Engineer: The target is chorismate mutase, with this sequence: MDISDWRARIDTVDQIIIDLLNRRMGYAQEIGHLKQAKGQQVRDPQREREVIDRLKAYNQGPIGDEAIADLYTRIITEARNLEGEAP

The starting nanobody is: QVQLQESGGGLVQAGGSLRLSCAASERAFRRYLIGWFRQAPGREREFLAQIIWYTGSGYYAESVKDRTTISRDNAKNTVYLEMNNLNADDTGIYFCAAARRVALGNPGGYDYWGQGTQVTVSS

This is the structural model for those sequences.
Amino acid sequence: MDISDWRARIDTVDQIIIDLLNRRMGYAQEIGHLKQAKGQQVRDPQREREVIDRLKAYNQGPIGDEAIADLYTRIITEARNLEGEAP
Amino acid sequence: QVQLQESGGGLVQAGGSLRLSCAASERAFRRYLIGWFRQAPGREREFLAQIIWYTGSGYYAESVKDRTTISRDNAKNTVYLEMNNLNADDTGIYFCAAARRVALGNPGGYDYWGQGTQVTVSS
Repeated sequence: MDISDWRARIDTVDQIIIDLLNRRMGYAQEIGHLKQAKGQQVRDPQREREVIDRLKAYNQGPIGDEAIADLYTRIITEARNLEGEAP
Repeated sequence: QVQLQESGGGLVQAGGSLRLSCAASERAFRRYLIGWFRQAPGREREFLAQIIWYTGSGYYAESVKDRTTISRDNAKNTVYLEMNNLNADDTGIYFCAAARRVALGNPGGYDYWGQGTQVTVSS
């Protein structure tokens, strides 16, 4: 396989990544509705830390644990914004 | 920017039904939550329903949930509001609105508004 073949495979994986991120954001919107209907706070810093800690423990790939933490901090921030909590 | 256009308003007989459409010109519209509100003369805008575009889940004001359905058509990039068993209290201007964040029934949480469509319920 040459470089163009590997890039085509990455392009396909990138589409899957985007689809899964949007699915996660849809779930965040559903959670946001439930929390607001019950008067619960949207931001849950302990839950956010627990999510990142579990993902680091799950990680068996070439991506580093700090890279996972950085990426998921951004993902959780976007999810929190969609849930309706202001910064 | 998101541009919203309501349609399907008009004169409806009491006991009848309405089916309103909210269309947008941009596919980015699908990133938003879409809500329907109405405003009777001299009153504040009243929340009716909201749909999460991505999941298709609808959320309704308690006062209308028994007779109201919100839905979307991905191919037409359109959100629909259906309401049955109309009465004179349903007369007003109906607005669709788009929110980037979950806003539920809070009009202040919606960033973009359509111009509205009049619904008049006659006896």

Analyst: Every structure and outcome here reflects a computed view of the interface, not a laboratory measurement.

Engineer: Numbering sequentially along each chain, does glutamate in place of the binder's Tyr54 improve predicted binding?

Analyst: No, it's predicted to be roughly neutral. In CDR2, tyrosine rests against the target's Asn22 and Arg23. Glutamate keeps both contacts and adds Gly26, but shows no salt bridge to that arginine. The starting sequence remains the working design.

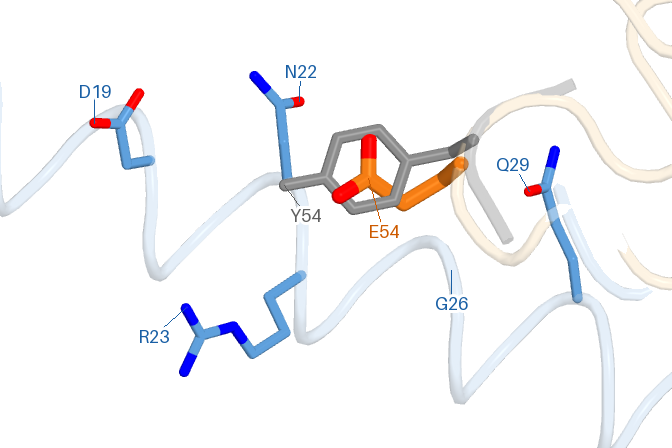
Glutamate (orange) in place of Tyr54 (gray), with target residues including Asn22, Arg23 and Gly26 in blue. In every panel, a dashed line is a polar contact in that particular model; only those that persist from model to model count as bonds in the text.

Engineer: Does methionine in place of Arg100, in CDR3, leave predicted binding unchanged?

Analyst: Yes, essentially unchanged. Arginine's salt bridge to the target's Glu78 gives way to a glancing contact with Leu82, which suggests that the bridge contributes little. Arg100 stays.

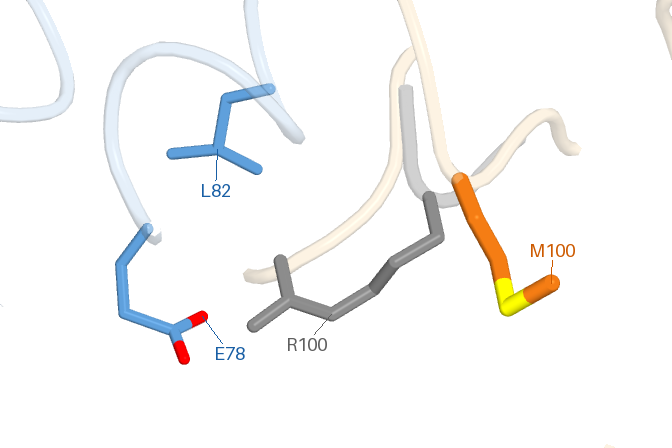
Methionine in place of Arg100, with the target's Glu78 and Leu82.

Engineer: Tighter or looser after threonine in place of Ala28, serine in place of Ile52 and phenylalanine in place of Thr55?

Analyst: Tighter, as modelled, and all three enter the working design. In CDR2, Ser52 trades isoleucine's packing against the target's Gln29, Glu30 and His33 for a hydrogen bond to Glu30. Phe55 gives up threonine's bond to Glu30 but covers Tyr27 as well as Gly26 and Glu30.

Neither residue at CDR1 position 28 holds a steady contact. Elsewhere, the binder's Trp53 gains a backbone hydrogen bond to target Gln29, while its Arg101 loses a bond to the backbone of target Glu85. This round alone cannot apportion the credit.

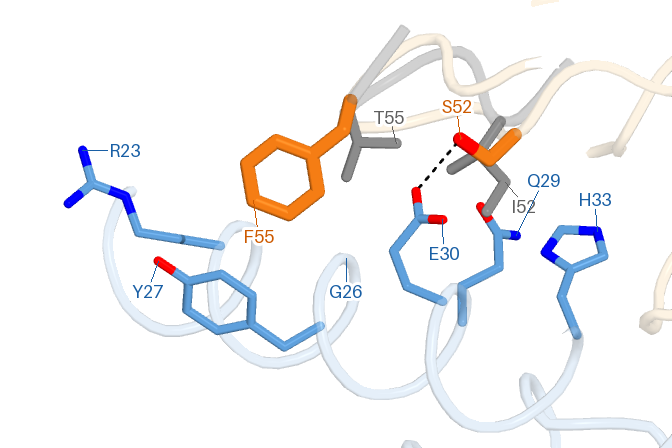
Phenylalanine in place of Thr55 and serine in place of Ile52, with the target's Gly26, Tyr27, Gln29, Glu30 and His33.

Engineer: Does threonine in place of Leu104 improve binding?

Analyst: No, the prediction is about level. This CDR3 leucine lies against the target's His33 and Ala37, whereas threonine hydrogen-bonds to Gln36. The polar contact may offset the lost packing. Leu104 is retained.

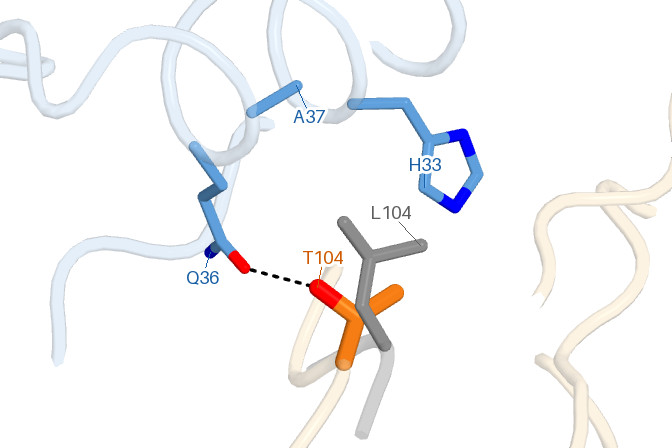
Threonine in place of Leu104, with the target's His33, Gln36 and Ala37.

Engineer: Does isoleucine in place of the binder's Leu33, in CDR1, leave binding unchanged?

Analyst: Yes, computed binding is about the same. Both isomers lean on the target's Gln29, and the binder's Leu104 loses contact with target His33 at no evident cost. Leucine stays.

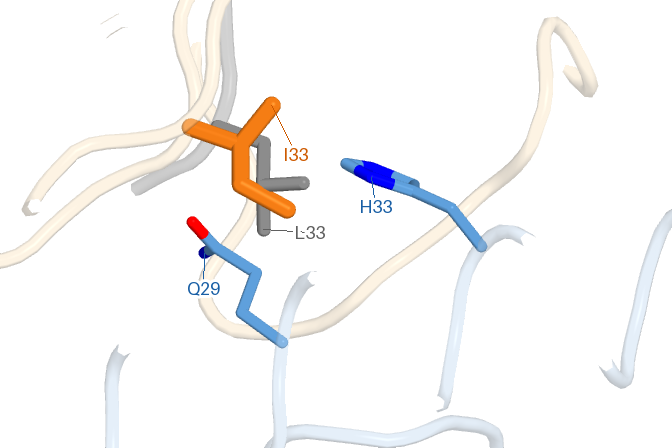
Isoleucine in place of Leu33, with the target's Gln29 and His33.

Engineer: Tighter or looser with threonine in place of Gln50, in CDR2?

Analyst: Predicted tighter, so Thr50 is carried forward. Glutamine hydrogen-bonds to the target's His33, which the shorter threonine only grazes, and the binder's Leu104 also loses its contact with that histidine. These losses don't explain the gain.

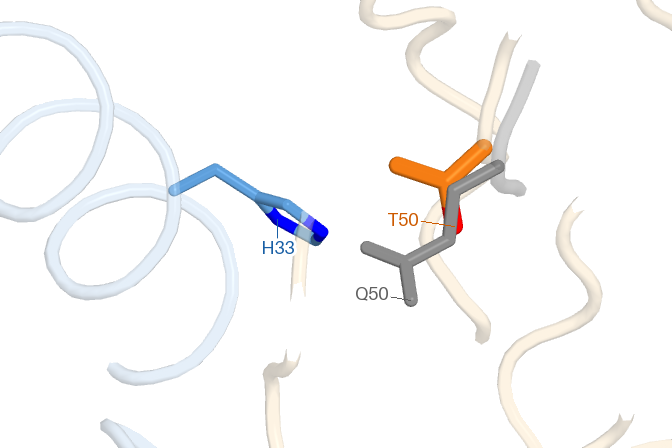
Threonine in place of Gln50, with the target's His33.

Engineer: Does arginine in place of Ser57 strengthen binding?

Analyst: No, it's roughly neutral in the prediction. This CDR2 serine hydrogen-bonds to the target's Glu30, while arginine lies along that glutamate and forms a salt bridge. The cost of desolvating and ordering a long, charged side chain may cancel the attraction. Ser57 stays.

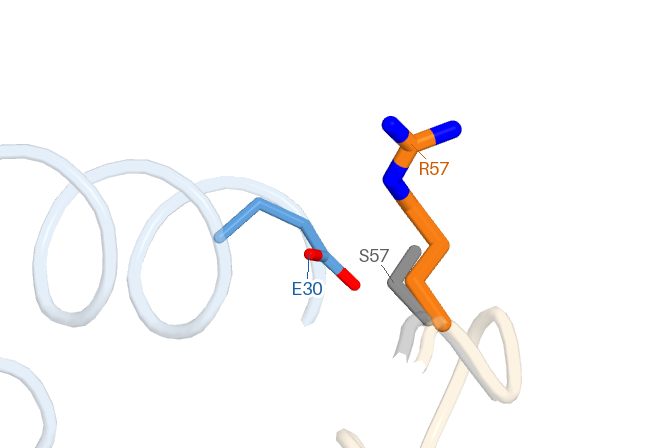
Arginine in place of Ser57, with the target's Glu30.

Engineer: Is binding unchanged with tyrosine in place of Ser52, asparagine in place of Arg101 and lysine in place of Leu104?

Analyst: No, predicted binding falls sharply, and the set is dropped. Beforehand, Ser52 bonds to target Glu30, Arg101 meets target Asn81, and Leu104 meets target Gln36 and Ala37. Afterwards the binder cannot be placed reliably, so there are no new contacts to interpret, and no single replacement can be blamed.

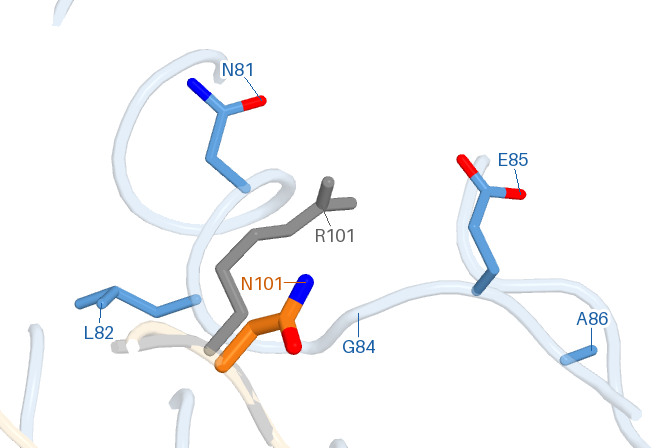
Asparagine in place of Arg101, with the target's Asn81, Leu82 and Gly84.

Engineer: Tighter or looser after serine in place of Trp53?

Analyst: Much tighter, by prediction, and Ser53 joins the working design. Tryptophan bonds to the target's Gln29 only through its backbone. Serine keeps that hydrogen bond and adds one from its hydroxyl, and the backbone of neighbouring Tyr54 now bonds to Gln29 too. Removing the bulky ring plausibly lets CDR2 settle around the glutamine's amide, which can both donate and accept hydrogen bonds.

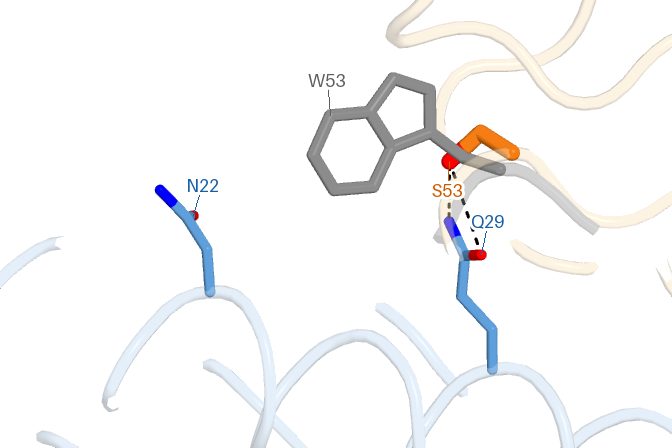
Serine in place of Trp53, with the target's Asn22 and Gln29.

Engineer: Does binding improve with leucine in place of Phe55, lysine in place of Arg100 and proline in place of Ala103?

Analyst: No, it's predicted to be far worse, so none is kept. Leu55 retains the target's Tyr27 and Glu30 but loses Gly26. Binder positions 100 and 103 still only brush target Leu82 and Gln36, respectively, while the binder's Val102 stops packing against Gln36. Lost ring coverage or a proline-constrained CDR3 could be responsible, but the effects aren't separable.

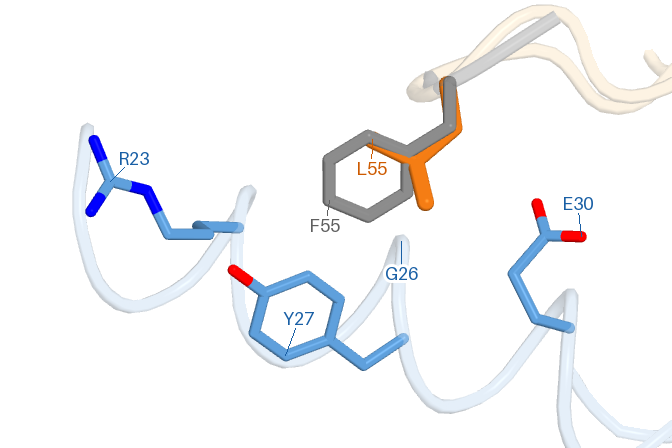
Leucine in place of Phe55, with the target's Gly26, Tyr27 and Glu30.

Engineer: Does tyrosine in place of Ser52, on its own, leave binding unchanged?

Analyst: No, modelled binding drops steeply. Serine's bond to the target's Glu30 gives way to packing and a hydrogen bond with His33, which the binder's Leu104 now also touches. Meanwhile, target Gln29 loses its contact with the binder's Leu33 and its bonds to the backbones of Ser53 and Tyr54. The large ring probably props CDR2 out of position. Ser52 stays.

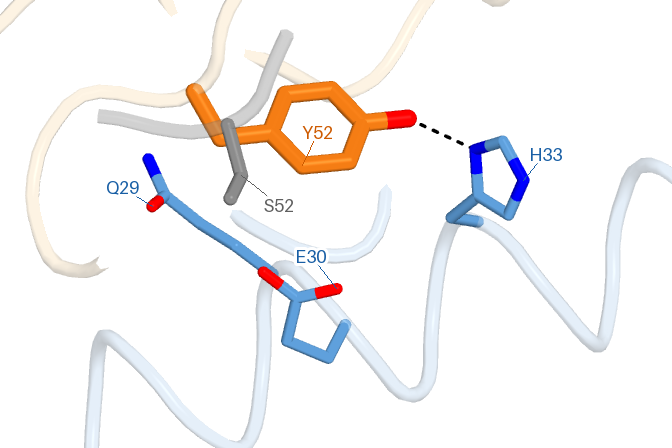
Tyrosine in place of Ser52, with the target's Gln29, Glu30 and His33.

Engineer: Tighter or looser with valine in place of Ser57?

Analyst: Neither, really, in the prediction. Valine touches the target's Glu30 without serine's hydrogen bond, and the binder's Phe55 loses contact with that glutamate. The bond seems dispensable, perhaps because the binder's Ser52 and Tyr59 supply others. The working design keeps serine.

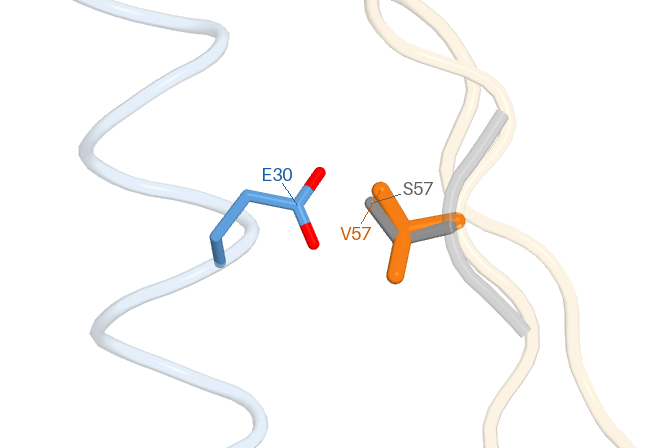
Valine in place of Ser57, with the target's Glu30.

Engineer: Does phenylalanine in place of the binder's Leu33 improve binding?

Analyst: No, it makes predicted binding worse, and leucine remains. The ring keeps leucine's contact with the target's Gln29 and reaches His33 and Leu82, while the binder's Leu104 also picks up that histidine. More contact need not mean a better fit, and the ring may crowd a space suited to leucine or isoleucine.

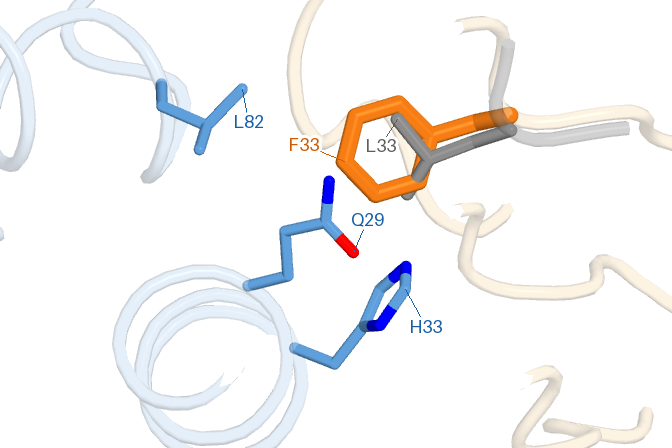
Phenylalanine in place of Leu33, with the target's Gln29, His33 and Leu82.

Engineer: Does asparagine in place of Ser52 leave binding as it is?

Analyst: No, computed binding goes down, so serine is retained. Asparagine preserves the bond to the target's Glu30, adds one to the Gly26 backbone and touches Gln29, while the binder's Thr50 settles against target His33. Those gains don't account for the decline, though alongside the tyrosine result it suggests that room here is limited.

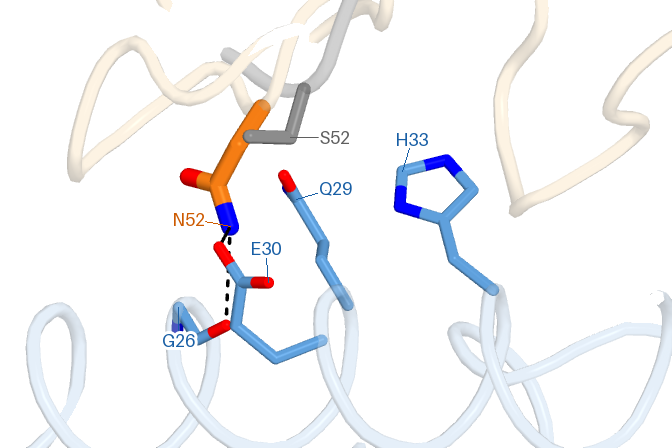
Asparagine in place of Ser52, with the target's Gly26, Gln29, Glu30 and His33.

Engineer: Tighter or looser after lysine in place of Arg31?

Analyst: Neither, as modelled. This CDR1 arginine only skims the target's Gln29, and lysine keeps the charge without any lasting contact, so little seems to be at stake. Arg31 stays.

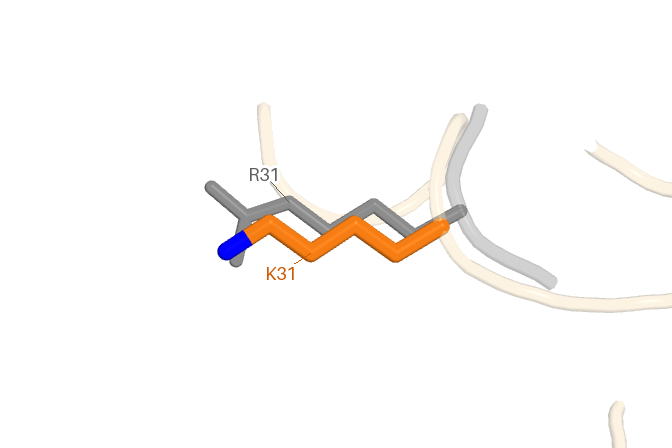
Lysine in place of Arg31, with no target residue near enough to draw.

Engineer: Does binding improve with leucine in place of Tyr54, alanine in place of Tyr59 and lysine in place of Arg101?

Analyst: No, it's expected to be much worse, and all three are discarded. Leu54 keeps the target's Arg23 and Gly26 but loses Asn22 and the backbone bond to Gln29. Ala59 gives up tyrosine's hydrogen bond to target Glu30 and its packing against His33.

Lys101 adds target Gly84 to arginine's contacts with Asn81 and Leu82, and the binder's Leu33 and Leu104 both reach target His33. Losing the CDR2 tyrosines is a plausible cause, but neither change is isolated.

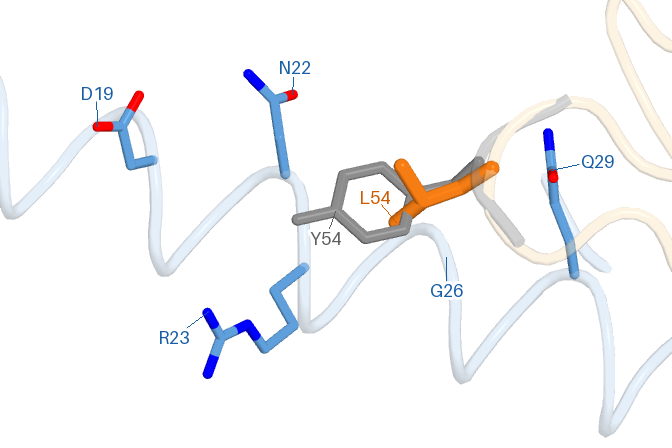
Leucine in place of Tyr54, with the target's Asn22, Arg23, Gly26 and Gln29.

Engineer: Does proline in place of Ser57 leave binding unchanged?

Analyst: No, predicted binding weakens, and serine stays. Proline rests against the target's Glu30 without serine's hydrogen bond. Valine does the same without penalty, so the likelier problem is proline's restricted backbone or its missing amide hydrogen.

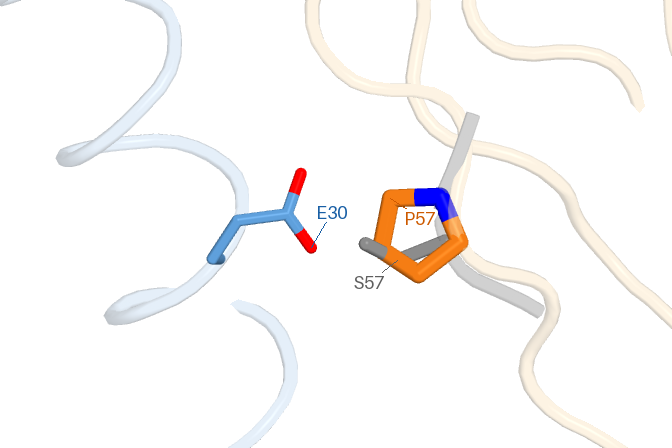
Proline in place of Ser57, with the target's Glu30.

Engineer: Tighter or looser with threonine back in place of Phe55?

Analyst: Looser, by prediction. Threonine touches and hydrogen-bonds to the target's Glu30 but leaves Gly26 and Tyr27 uncovered. The binder's Ser52 gains a bond to target His33, while its Tyr54 loses the backbone bond to target Gln29. This single reversal suggests that the ring earns its place, perhaps by covering the helix and steadying the loop. Phe55 is kept.

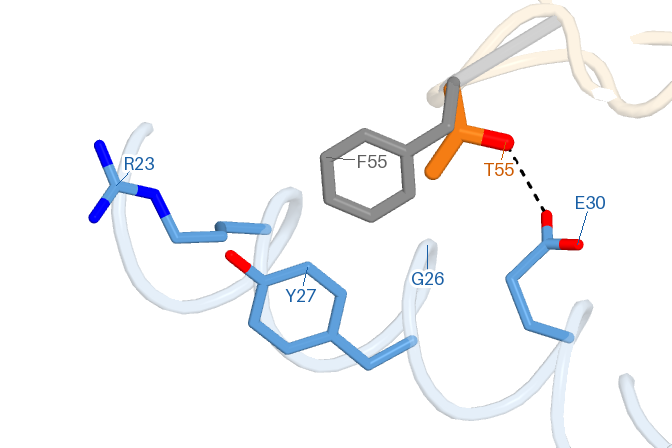
Threonine in place of Phe55, with the target's Gly26, Tyr27 and Glu30.

Engineer: Does binding improve with asparagine in place of Ser53, isoleucine in place of Tyr54 and phenylalanine in place of Arg101?

Analyst: No, modelled binding is far worse, and none is adopted. Asn53 keeps a side-chain bond to the target's Gln29, but binder positions 53 and 54 both lose their backbone bonds to it. Ile54 holds target Gly26 and loses Asn22 and Arg23. Phe101 meets target Asn81 and Leu82 as arginine does, while the binder's Val102 loses its packing against target Gln36. Disruption around Gln29 may matter, though the individual effects are unresolved.

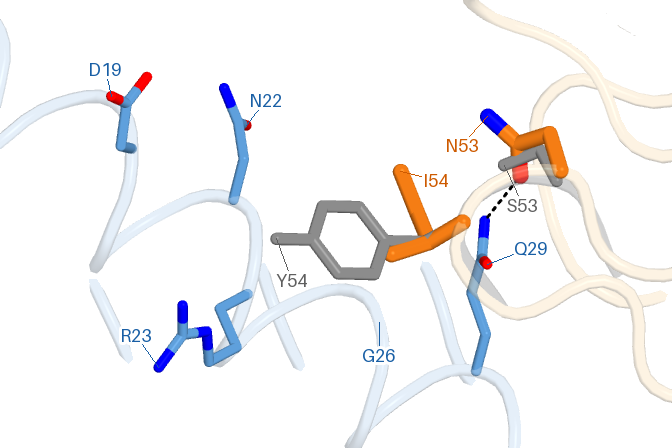
Isoleucine in place of Tyr54 and asparagine in place of Ser53, with the target's Asn22, Arg23, Gly26 and Gln29.

Engineer: Which design comes out best overall?

Analyst: The working design, with threonine in place of Ala28 and Gln50, serine in place of Ile52 and Trp53, and phenylalanine in place of Thr55. It is predicted to bind far better than the start, with a confidently modelled interface.

Its sequence is: QVQLQESGGGLVQAGGSLRLSCAASERTFRRYLIGWFRQAPGREREFLATISSYFGSGYYAESVKDRTTISRDNAKNTVYLEMNNLNADDTGIYFCAAARRVALGNPGGYDYWGQGTQVTVSS

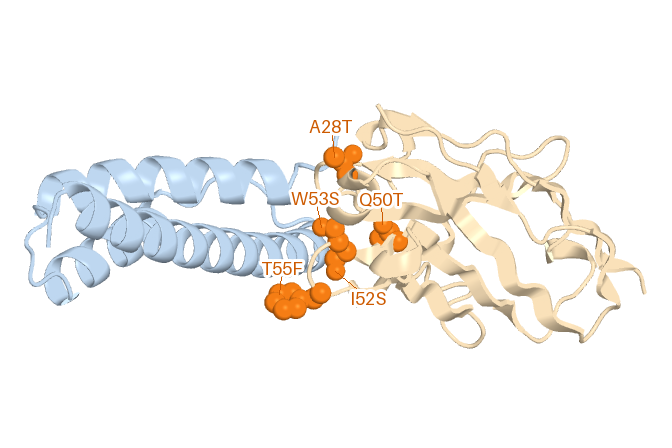
The whole final complex, with the target pale blue, the binder pale orange and side chains that differ from the start as orange spheres.

Engineer: What does this target want from a binder?

Analyst: The predictions favor a CDR2 fitted closely around the target's helical Gln29 and Glu30. That means small, polar serines at binder positions 52 and 53, backbone bonds from 53 and 54 to Gln29, and phenylalanine at 55 over target Gly26 and Tyr27. They also favor threonine over glutamine at binder position 50, and a medium aliphatic side chain at 33.

The binder's Tyr59 spans target Glu30 and His33. In CDR3, Val102 nestles among target Gln29, Gly32, His33, Gln36 and Glu83, with backbone bonds to Gln36 and Leu82, while the binder's Arg101 lies against target Asn81 and Leu82. These look worth preserving, though no round isolates them. Binder positions 31, 57, 100 and 104 tolerate some change, as does 54 in the starting design.

The predictions argue against larger residues at binder position 52, tryptophan at 53, phenylalanine at 33, threonine at 55 and proline at 57. Extra contacts or a new salt bridge alone promise nothing, and every variant that loses a backbone bond to the target's Gln29 is predicted to bind less well.